Designing a minibinder against a BrnT family toxin

Oily side chains gain from being buried, while charged ones pay a price for leaving water unless they find a partner. The site considered here, on a BrnT family toxin from Pseudomonadota, has both kinds close together, with leucines and aromatic rings among arginines and glutamates. A 66-residue helical minibinder has to accommodate them all. Every structure and outcome below is computed by a predictive model, and none is measured at the bench.

Target sequence: MRLNWDEAKRQINLAKHGLDFVHSLEVLDSRFRWDISVIRNGEQRILSMSYAMGFLAVLTVVHTQRDSSYRVISFRCASTAEREAYLVWIENECNEP

Starting binder: MVEKLRKVLKGLSEEDQDEIVRFALSLKKRSPSMSNKEIVREVKIYAKKRGLSKEVFRALIGFVAQ

Folding the sequences together gives this model.
Amino acid sequence: MRLNWDEAKRQINLAKHGLDFVHSLEVLDSRFRWDISVIRNGEQRILSMSYAMGFLAVLTVVHTQRDSSYRVISFRCASTAEREAYLVWIENECNEP
Amino acid sequence: MVEKLRKVLKGLSEEDQDEIVRFALSLKKRSPSMSNKEIVREVKIYAKKRGLSKEVFRALIGFVAQ
Repeated sequence: MRLNWDEAKRQINLAKHGLDFVHSLEVLDSRFRWDISVIRNGEQRILSMSYAMGFLAVLTVVHTQRDSSYRVISFRCASTAEREAYLVWIENECNEP
Repeated sequence: MVEKLRKVLKGLSEEDQDEIVRFALSLKKRSPSMSNKEIVREVKIYAKKRGLSKEVFRALIGFVAQ
């Protein structure tokens, strides 16, 4: 699956979070990826979370799927709540609660 | 990726680091024939047996995931 993004958003994200969209496949291709669907301004978005070994942290990628590609909107460290929920999900052996 | 895993393990003795790295490599080698549930279960059992932190647990999952 290919990555797409708005270049201006990539630069804003890099300045704000220190993470480059080009590395977001470490989350998106993770065998232990956990996805949550959310609605923002009437538009569906997906938050994908995984521990990323290259970053030694739980990371979150905000994206939409379009055709057979990811449209990356944001790439950041998981919030405290997101990290805790992800850990619970992993500890429950990838079962939904 | 072994180097990244060792960074997480730096608080442990060299002997413990070596043992954990050997476990991680063995599990990763077996992982293509294992379900995600089986992998997590094996890491949970190992982490409990060794008294490993949640940080190390997450890193082991991340190591196998790649």

Each variant is built from the baseline, the best design so far, and compared with it. Mutations are always in the binder.

1. The first variant puts asparagine in place of Ser31, alanine in place of Pro32 and aspartate in place of Ile61. Ser31 makes a backbone hydrogen bond to the target's Arg31, Pro32 grazes that arginine, and Ile61 rests on the target's Phe32 and Ile90. The variant comes out far behind in the prediction, with no reliable binding pose. A charge forced against two oily side chains is the likeliest culprit, though it is not tested alone.

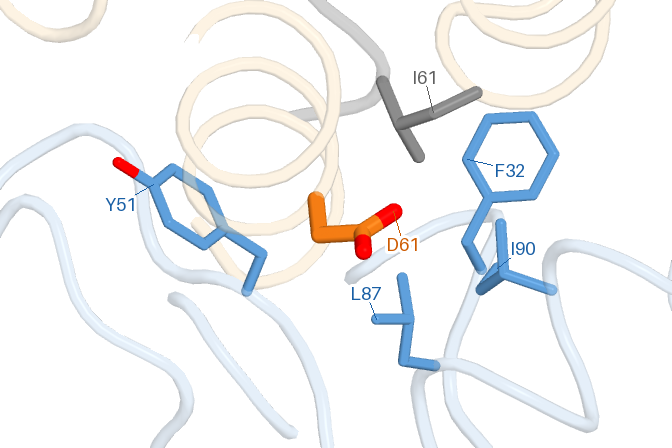
Aspartate in place of Ile61, overlaid on the baseline pose near the target's Phe32 and Ile90, with the old side chain gray, the new one orange and target residues blue. Throughout, dashed lines are the polar contacts of just the one model drawn; the text goes by what most predictions agree on, which may be fewer bonds.

2. Isoleucine goes in place of Val43, a third-helix residue with no lasting target contact. The prediction is about level, so the baseline stays. Ile43 makes no lasting contact either, and although the binder's Phe57 slips off the target's Glu91, the extra carbon seems to matter little.

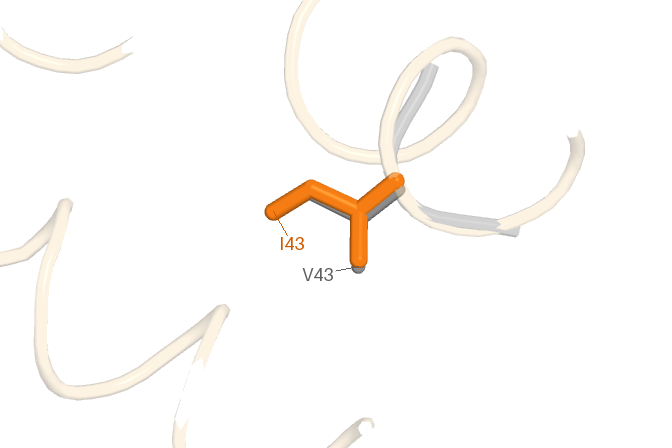
Isoleucine in place of Val43, with no target residue near enough to draw.

3. Next come tryptophan in place of Ser35, glycine in place of Phe63 and arginine in place of Gln66. Ser35 brushes the target's Arg31, while Phe63 brushes Met53 and Gln66 leans on it. This combination falls far behind in the prediction and has no dependable pose. A bulky ring could crowd the loop, or glycine could loosen the last helix, but the effects cannot be separated.

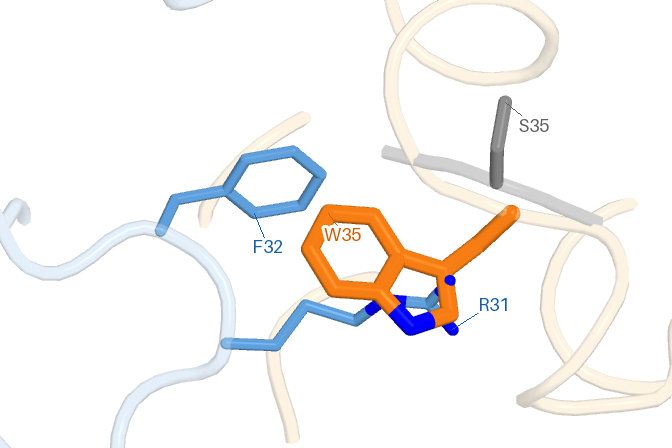
Tryptophan in place of Ser35, overlaid on the baseline pose beside the target's Arg31 and Phe32.

4. Glycine in place of Met1 removes a side chain that lies against the target's Met53. The variant comes out even and is not kept. Gly1 hardly reaches Met53, while the binder's Lys44 adds contact with Glu91. The terminal methionine appears dispensable.

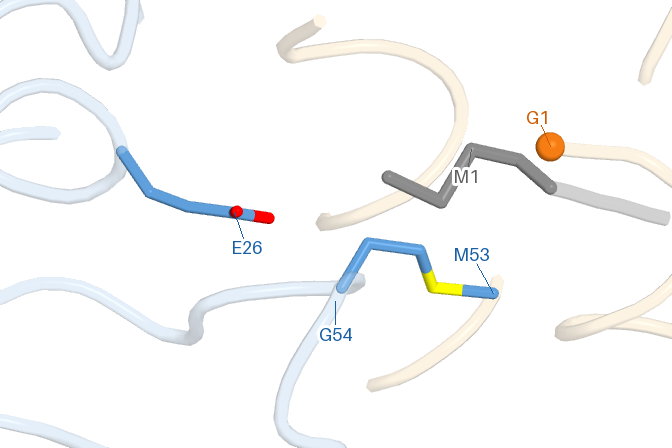
Glycine in place of Met1, near the target's Glu26, Met53 and Gly54.

5. Arginine goes in place of Lys4, which lies along the target's Met53, Gly54 and Leu56 and hydrogen-bonds to the Gly54 backbone. The prediction barely moves, and lysine stays. Arg4 keeps the hydrogen bond and rests on Phe55 and Leu56, so either long, positive side chain seems able to serve.

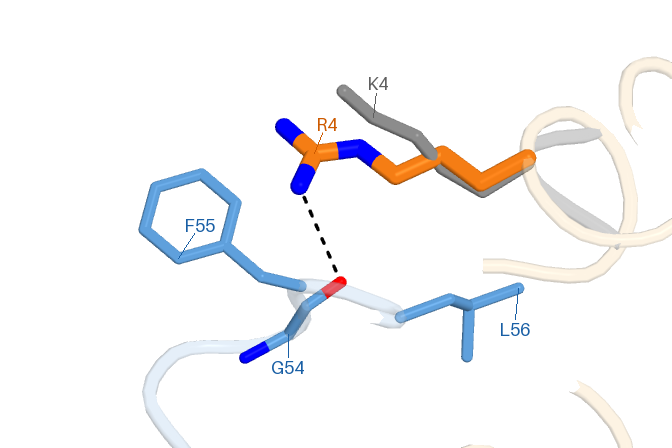
Arginine in place of Lys4 by the target's Gly54, Phe55 and Leu56, with the old binder overlaid on the new pose.

6. This variant has isoleucine in place of Lys4 and phenylalanine in place of both Ala59 and Gly62. Lys4 has the contacts just described, Ala59 sits on the target's Tyr51, and Gly62 skims Tyr51 and Met53. The result is roughly a tie, leaving the baseline unchanged. Phe62 reaches the target's Tyr51, Tyr86, Leu87 and Ile90, and Phe59 meets Met53, but Ile4 loses the hydrogen bond and the binder's Val8 leaves Leu56. Gains on the fourth helix may offset losses on the first.

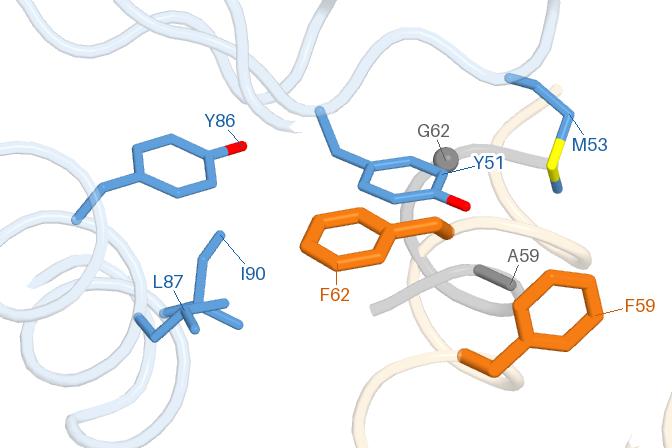
Phenylalanine in place of Gly62 and Ala59, among the target's Tyr51, Met53, Tyr86, Leu87 and Ile90.

7. Tyrosine goes in place of Lys44, which forms a salt bridge with the target's Glu93 and a hydrogen bond to the backbone of Glu91. In the prediction this single mutation lands far behind, without a trustworthy pose. The acidic patch probably needs the lysine's positive charge and flexible reach, which a neutral ring cannot supply.

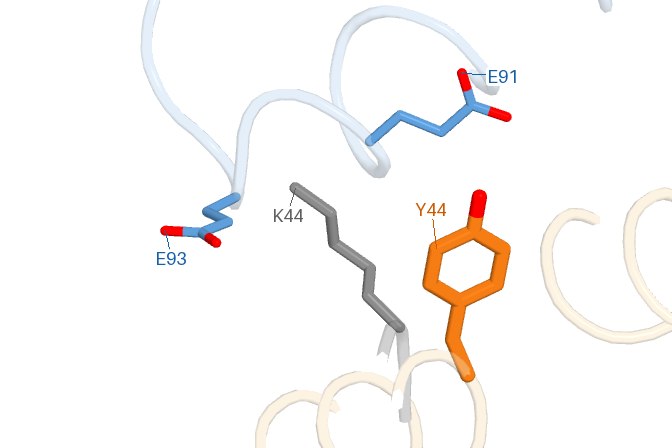
Tyrosine in place of Lys44, overlaid on the baseline pose by the target's Glu91 and Glu93.

8. Here the mutations are glutamate in place of Met1, alanine in place of Pro32 and asparagine in place of Lys37. The old residues touch the target's Met53, Arg31 (faintly) and Glu93, respectively. The variant comes out behind. All three new side chains make only glancing contact, and the binder's Val8 and Val40 lose Leu56 and Ile90. Having less positive charge near Glu93 may contribute, but no mutation is isolated.

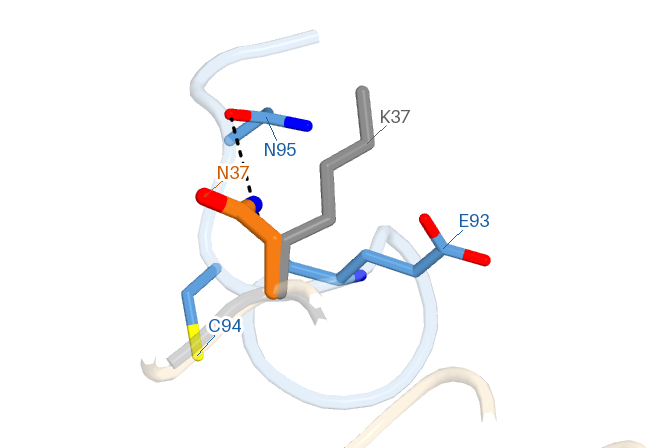
Asparagine in place of Lys37, near the target's Glu93, Cys94 and Asn95.

9. Aspartate in place of Pro32 alters a loop residue that only grazes the target's Arg31. The two designs finish about level, and proline remains. Asp32 forms no lasting contact, so simply putting an acid near the arginine does not create a salt bridge.

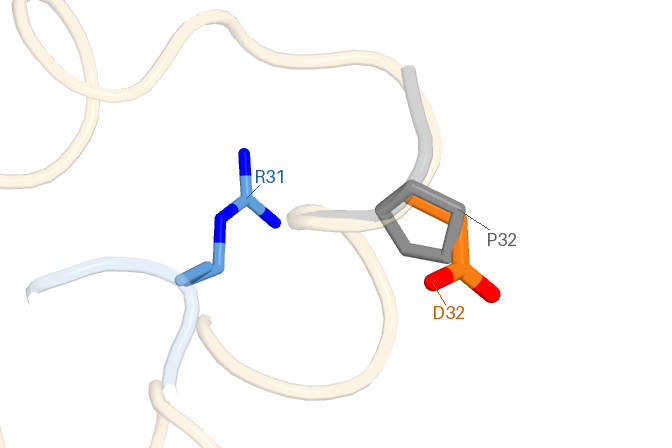
Aspartate in place of Pro32, near the target's Arg31.

10. Tyrosine goes in place of both Lys4 and Leu5, and phenylalanine in place of Asn36. Lys4 holds the target's Gly54 loop and Leu5 brushes Met53. Asn36 hydrogen-bonds to the backbone and side chain of Arg31 and nestles against Arg31 and Phe32. The prediction puts this variant behind, with no settled pose. Phenylalanine cannot make those hydrogen bonds, though the tyrosines may also be disruptive.

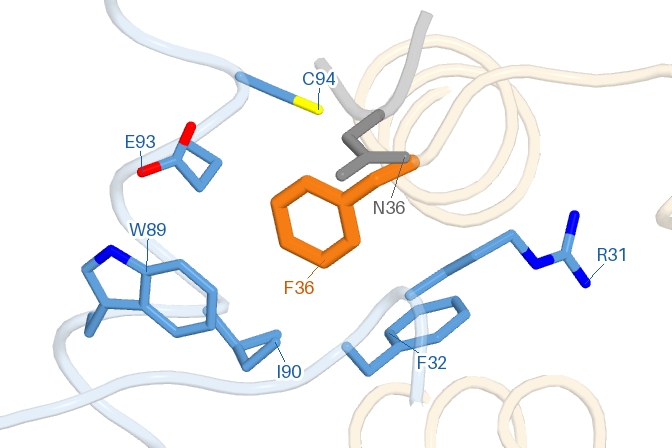
Phenylalanine in place of Asn36, with the target's Arg31, Phe32, Ile90 and Glu93 among its neighbors.

11. This variant carries tyrosine in place of Lys7, histidine in place of Asn36 and arginine in place of Phe63. Lys7 and Phe63 lightly touch the target's Leu56 and Met53, respectively, and Asn36 bonds to Arg31. It comes out far behind, and no convincing pose emerges. Both variants with a ring at position 36 lose ground, which suggests a need for something small and polar, although each carries other mutations.

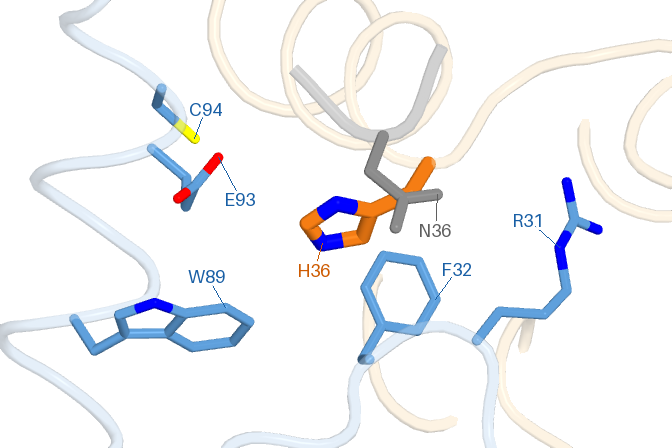
Histidine in place of Asn36, near the target's Arg31, Phe32, Trp89 and Glu93.

12. Tyrosine goes in place of Ile39, which is tucked against the target's Arg31 and Phe32. The variant ends up behind in the prediction. Tyr39 keeps only Phe32, and the binder's Asn36 stops pressing against Arg31. A long, flat ring may fit this corner less well than a compact, branched side chain.

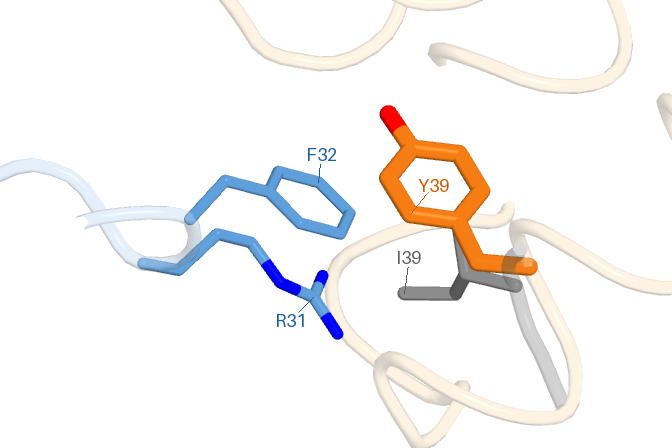
Tyrosine in place of Ile39, beside the target's Arg31 and Phe32.

13. Asparagine in place of Gln66 shortens the binder's last residue, which leans on the target's Met53. This variant comes out ahead in the prediction and becomes the baseline. Asn66 leaves Met53 and hovers near the target's Glu26, Asp29 and Ser30, while Asn36 rests less on Arg31. These faint contacts do not explain the gain.

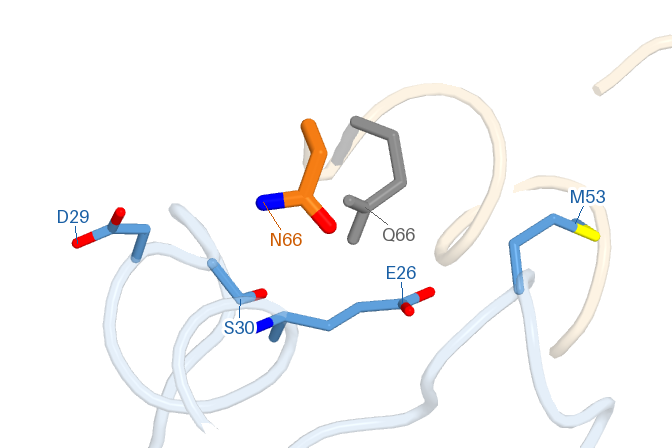
Asparagine in place of Gln66, with the target's Glu26, Asp29, Ser30 and Met53.

14. Leucine goes in place of Arg58, a fourth-helix residue lying across the target's Tyr51 and Leu87. The prediction places it far ahead, and it is carried forward. Leu58 keeps both contacts and adds Tyr86, while the binder's Asn36, Lys44 and Lys54 settle against Arg31, Glu91 and Leu87, respectively. Leucine probably fills this oily hollow without the cost of partly burying a charge near the target's Arg83.

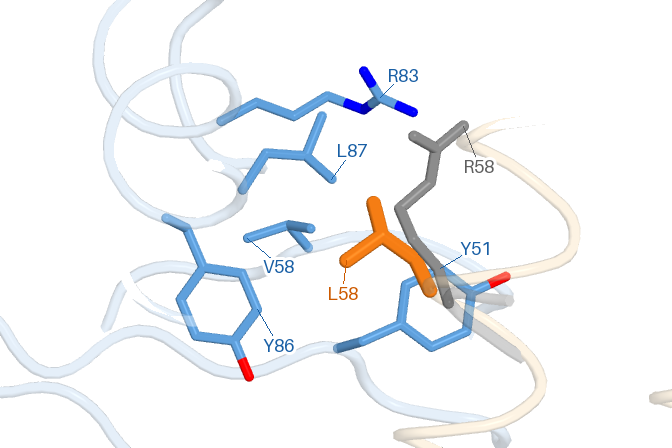
Leucine in place of Arg58, among the target's Tyr51, Val58, Arg83, Tyr86 and Leu87.

15. Alanine in place of Ser31 removes a hydroxyl from a residue whose backbone bonds to the target's Arg31. It comes out level, so serine stays. The bond survives, as expected for one that needs no side chain. The binder's Asn36 and Ile39 stop pressing on Arg31 at no evident cost, so that loss alone is unlikely to explain variant 12.

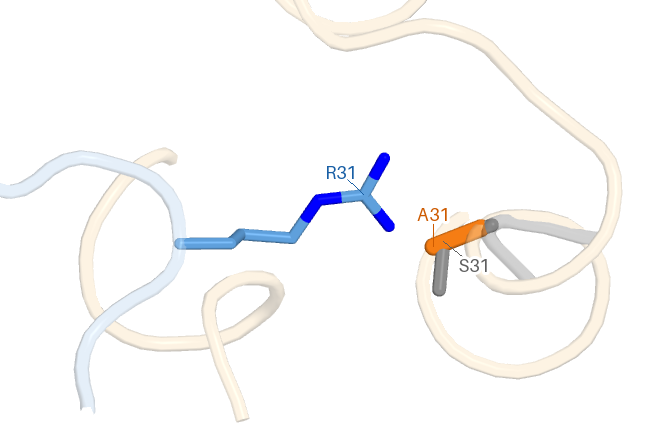
Alanine in place of Ser31, beside the target's Arg31.

16. Now glutamine goes in place of Ser35, aspartate in place of Ile39 and tyrosine in place of Leu58. Ser35 skims the target's Arg31, Ile39 sits on Arg31 and Phe32, and Leu58 meets Tyr51, Tyr86 and Leu87. The set finishes far behind in the prediction. Gln35 still only skims Arg31. Asp39 gains a salt bridge to Arg31 but gives up Phe32, and Tyr58 gains a hydrogen bond to Glu91 but gives up Tyr86. The new polar bonds apparently fail to repay the lost packing, though contacts from the binder's Lys4, Lys7 and Ser31 also disappear.

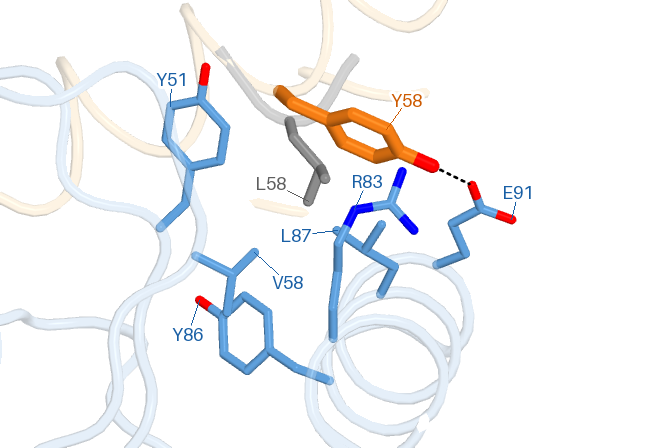
Tyrosine in place of Leu58, near the target's Tyr51, Tyr86, Leu87 and Glu91.

17. Methionine goes in place of Leu58, in the hollow formed by the target's Tyr51, Tyr86 and Leu87. The variant comes out behind. Met58 misses Tyr86, the binder's Glu55 loses a salt bridge with Arg83, and Lys44 eases off Glu91. Both side chains are hydrophobic, so leucine's branched shape probably matters too.

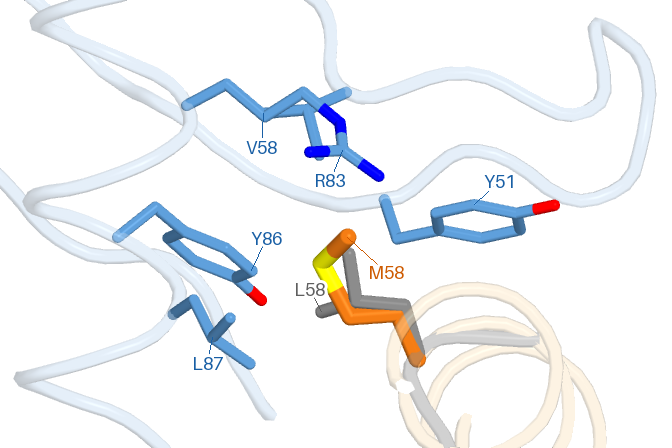
Methionine in place of Leu58, near the target's Tyr51, Arg83, Tyr86 and Leu87.

18. This variant combines isoleucine in place of Val8, alanine in place of Arg41 and tyrosine in place of Phe57. Val8 touches the target's Leu56, Arg41 forms a salt bridge with Glu93, and Phe57 covers Leu87, Ile90 and Glu91. The prediction leaves it far behind. Ile8 keeps Leu56, but Tyr57 loses Glu91 and Ala41 has no lasting contact. The salt bridges from the binder's Lys44 to Glu93 and Glu55 to Arg83 vanish too. A weakened charge network is a plausible cause, though no one mutation can be blamed.

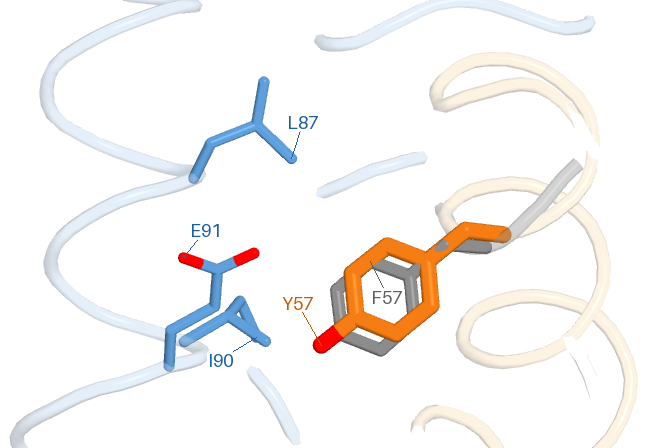
Tyrosine in place of Phe57, against the target's Leu87, Ile90 and Glu91.

19. Isoleucine goes in place of Val43, phenylalanine in place of Tyr46 and glycine in place of Ala65. The first two have no lasting target contact, and Ala65 rests on the target's Phe32. The variant comes out ahead in the prediction, and all three mutations are kept. Ile43 and Phe46 stay off the interface. Gly65 makes a backbone-to-backbone hydrogen bond with the target's Arg31, whose backbone loses its bond to the binder's Asn36, and Leu58 now reaches the target's Val58. Glycine may let the helix end approach more closely, but its share of the gain is unknown.

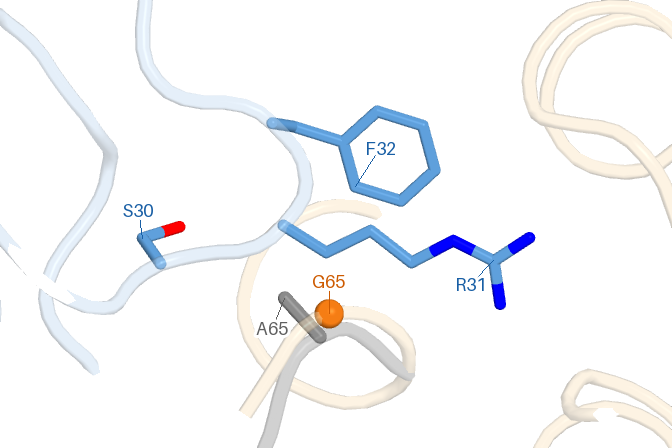
Glycine in place of Ala65, beside the target's Ser30, Arg31 and Phe32.

The best design is variant 19, which carries Ile43, Phe46, Leu58, Gly65 and Asn66. It comes out far ahead of the start in the prediction, with a confidently modelled interface.

Final binder: MVEKLRKVLKGLSEEDQDEIVRFALSLKKRSPSMSNKEIVREIKIFAKKRGLSKEVFLALIGFVGN

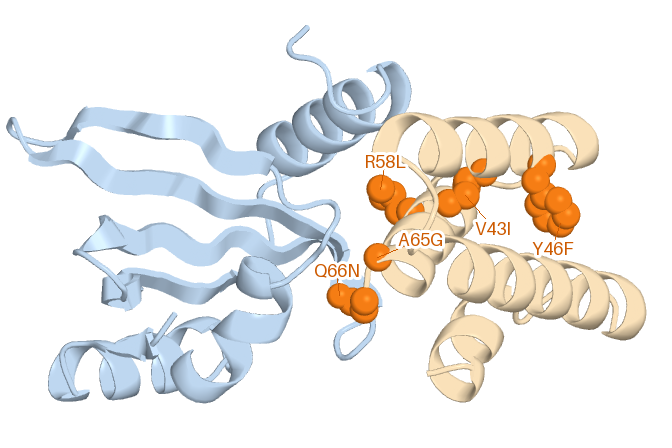
The final complex, with the target pale blue, the binder pale orange and the side chains that differ from the start as orange spheres.

The predictions favor a hydrophobic center carried by the binder's third and fourth helices. The clearest preference is for leucine at position 58, against the target's Tyr51, Val58, Tyr86 and Leu87, where arginine and methionine both do less well. Beside it, Phe57 covers the target's Leu87 and Ile90, and the branched, oily Ile39, Val40 and Ile61 surround Phe32.

At the rim, the predictions favor matched charges and hydrogen bonds. Lys44 has the strongest support, and it joins Arg41 and Lys54 in pairing with the target's Glu93 and Glu91, while Glu55 answers Arg83. The target's Arg31 takes a small polar side chain at binder position 36 and backbone bonds from positions 31, 34 and 65. Position 4 accepts lysine or arginine, and positions 1, 31 and 32 each tolerate a substitution. The changes to avoid are tyrosine at 39 or 44 and, on the weaker evidence of combined mutations, rings at 36, acids at 39 or 61, and loss of positive charge facing the target's Glu93.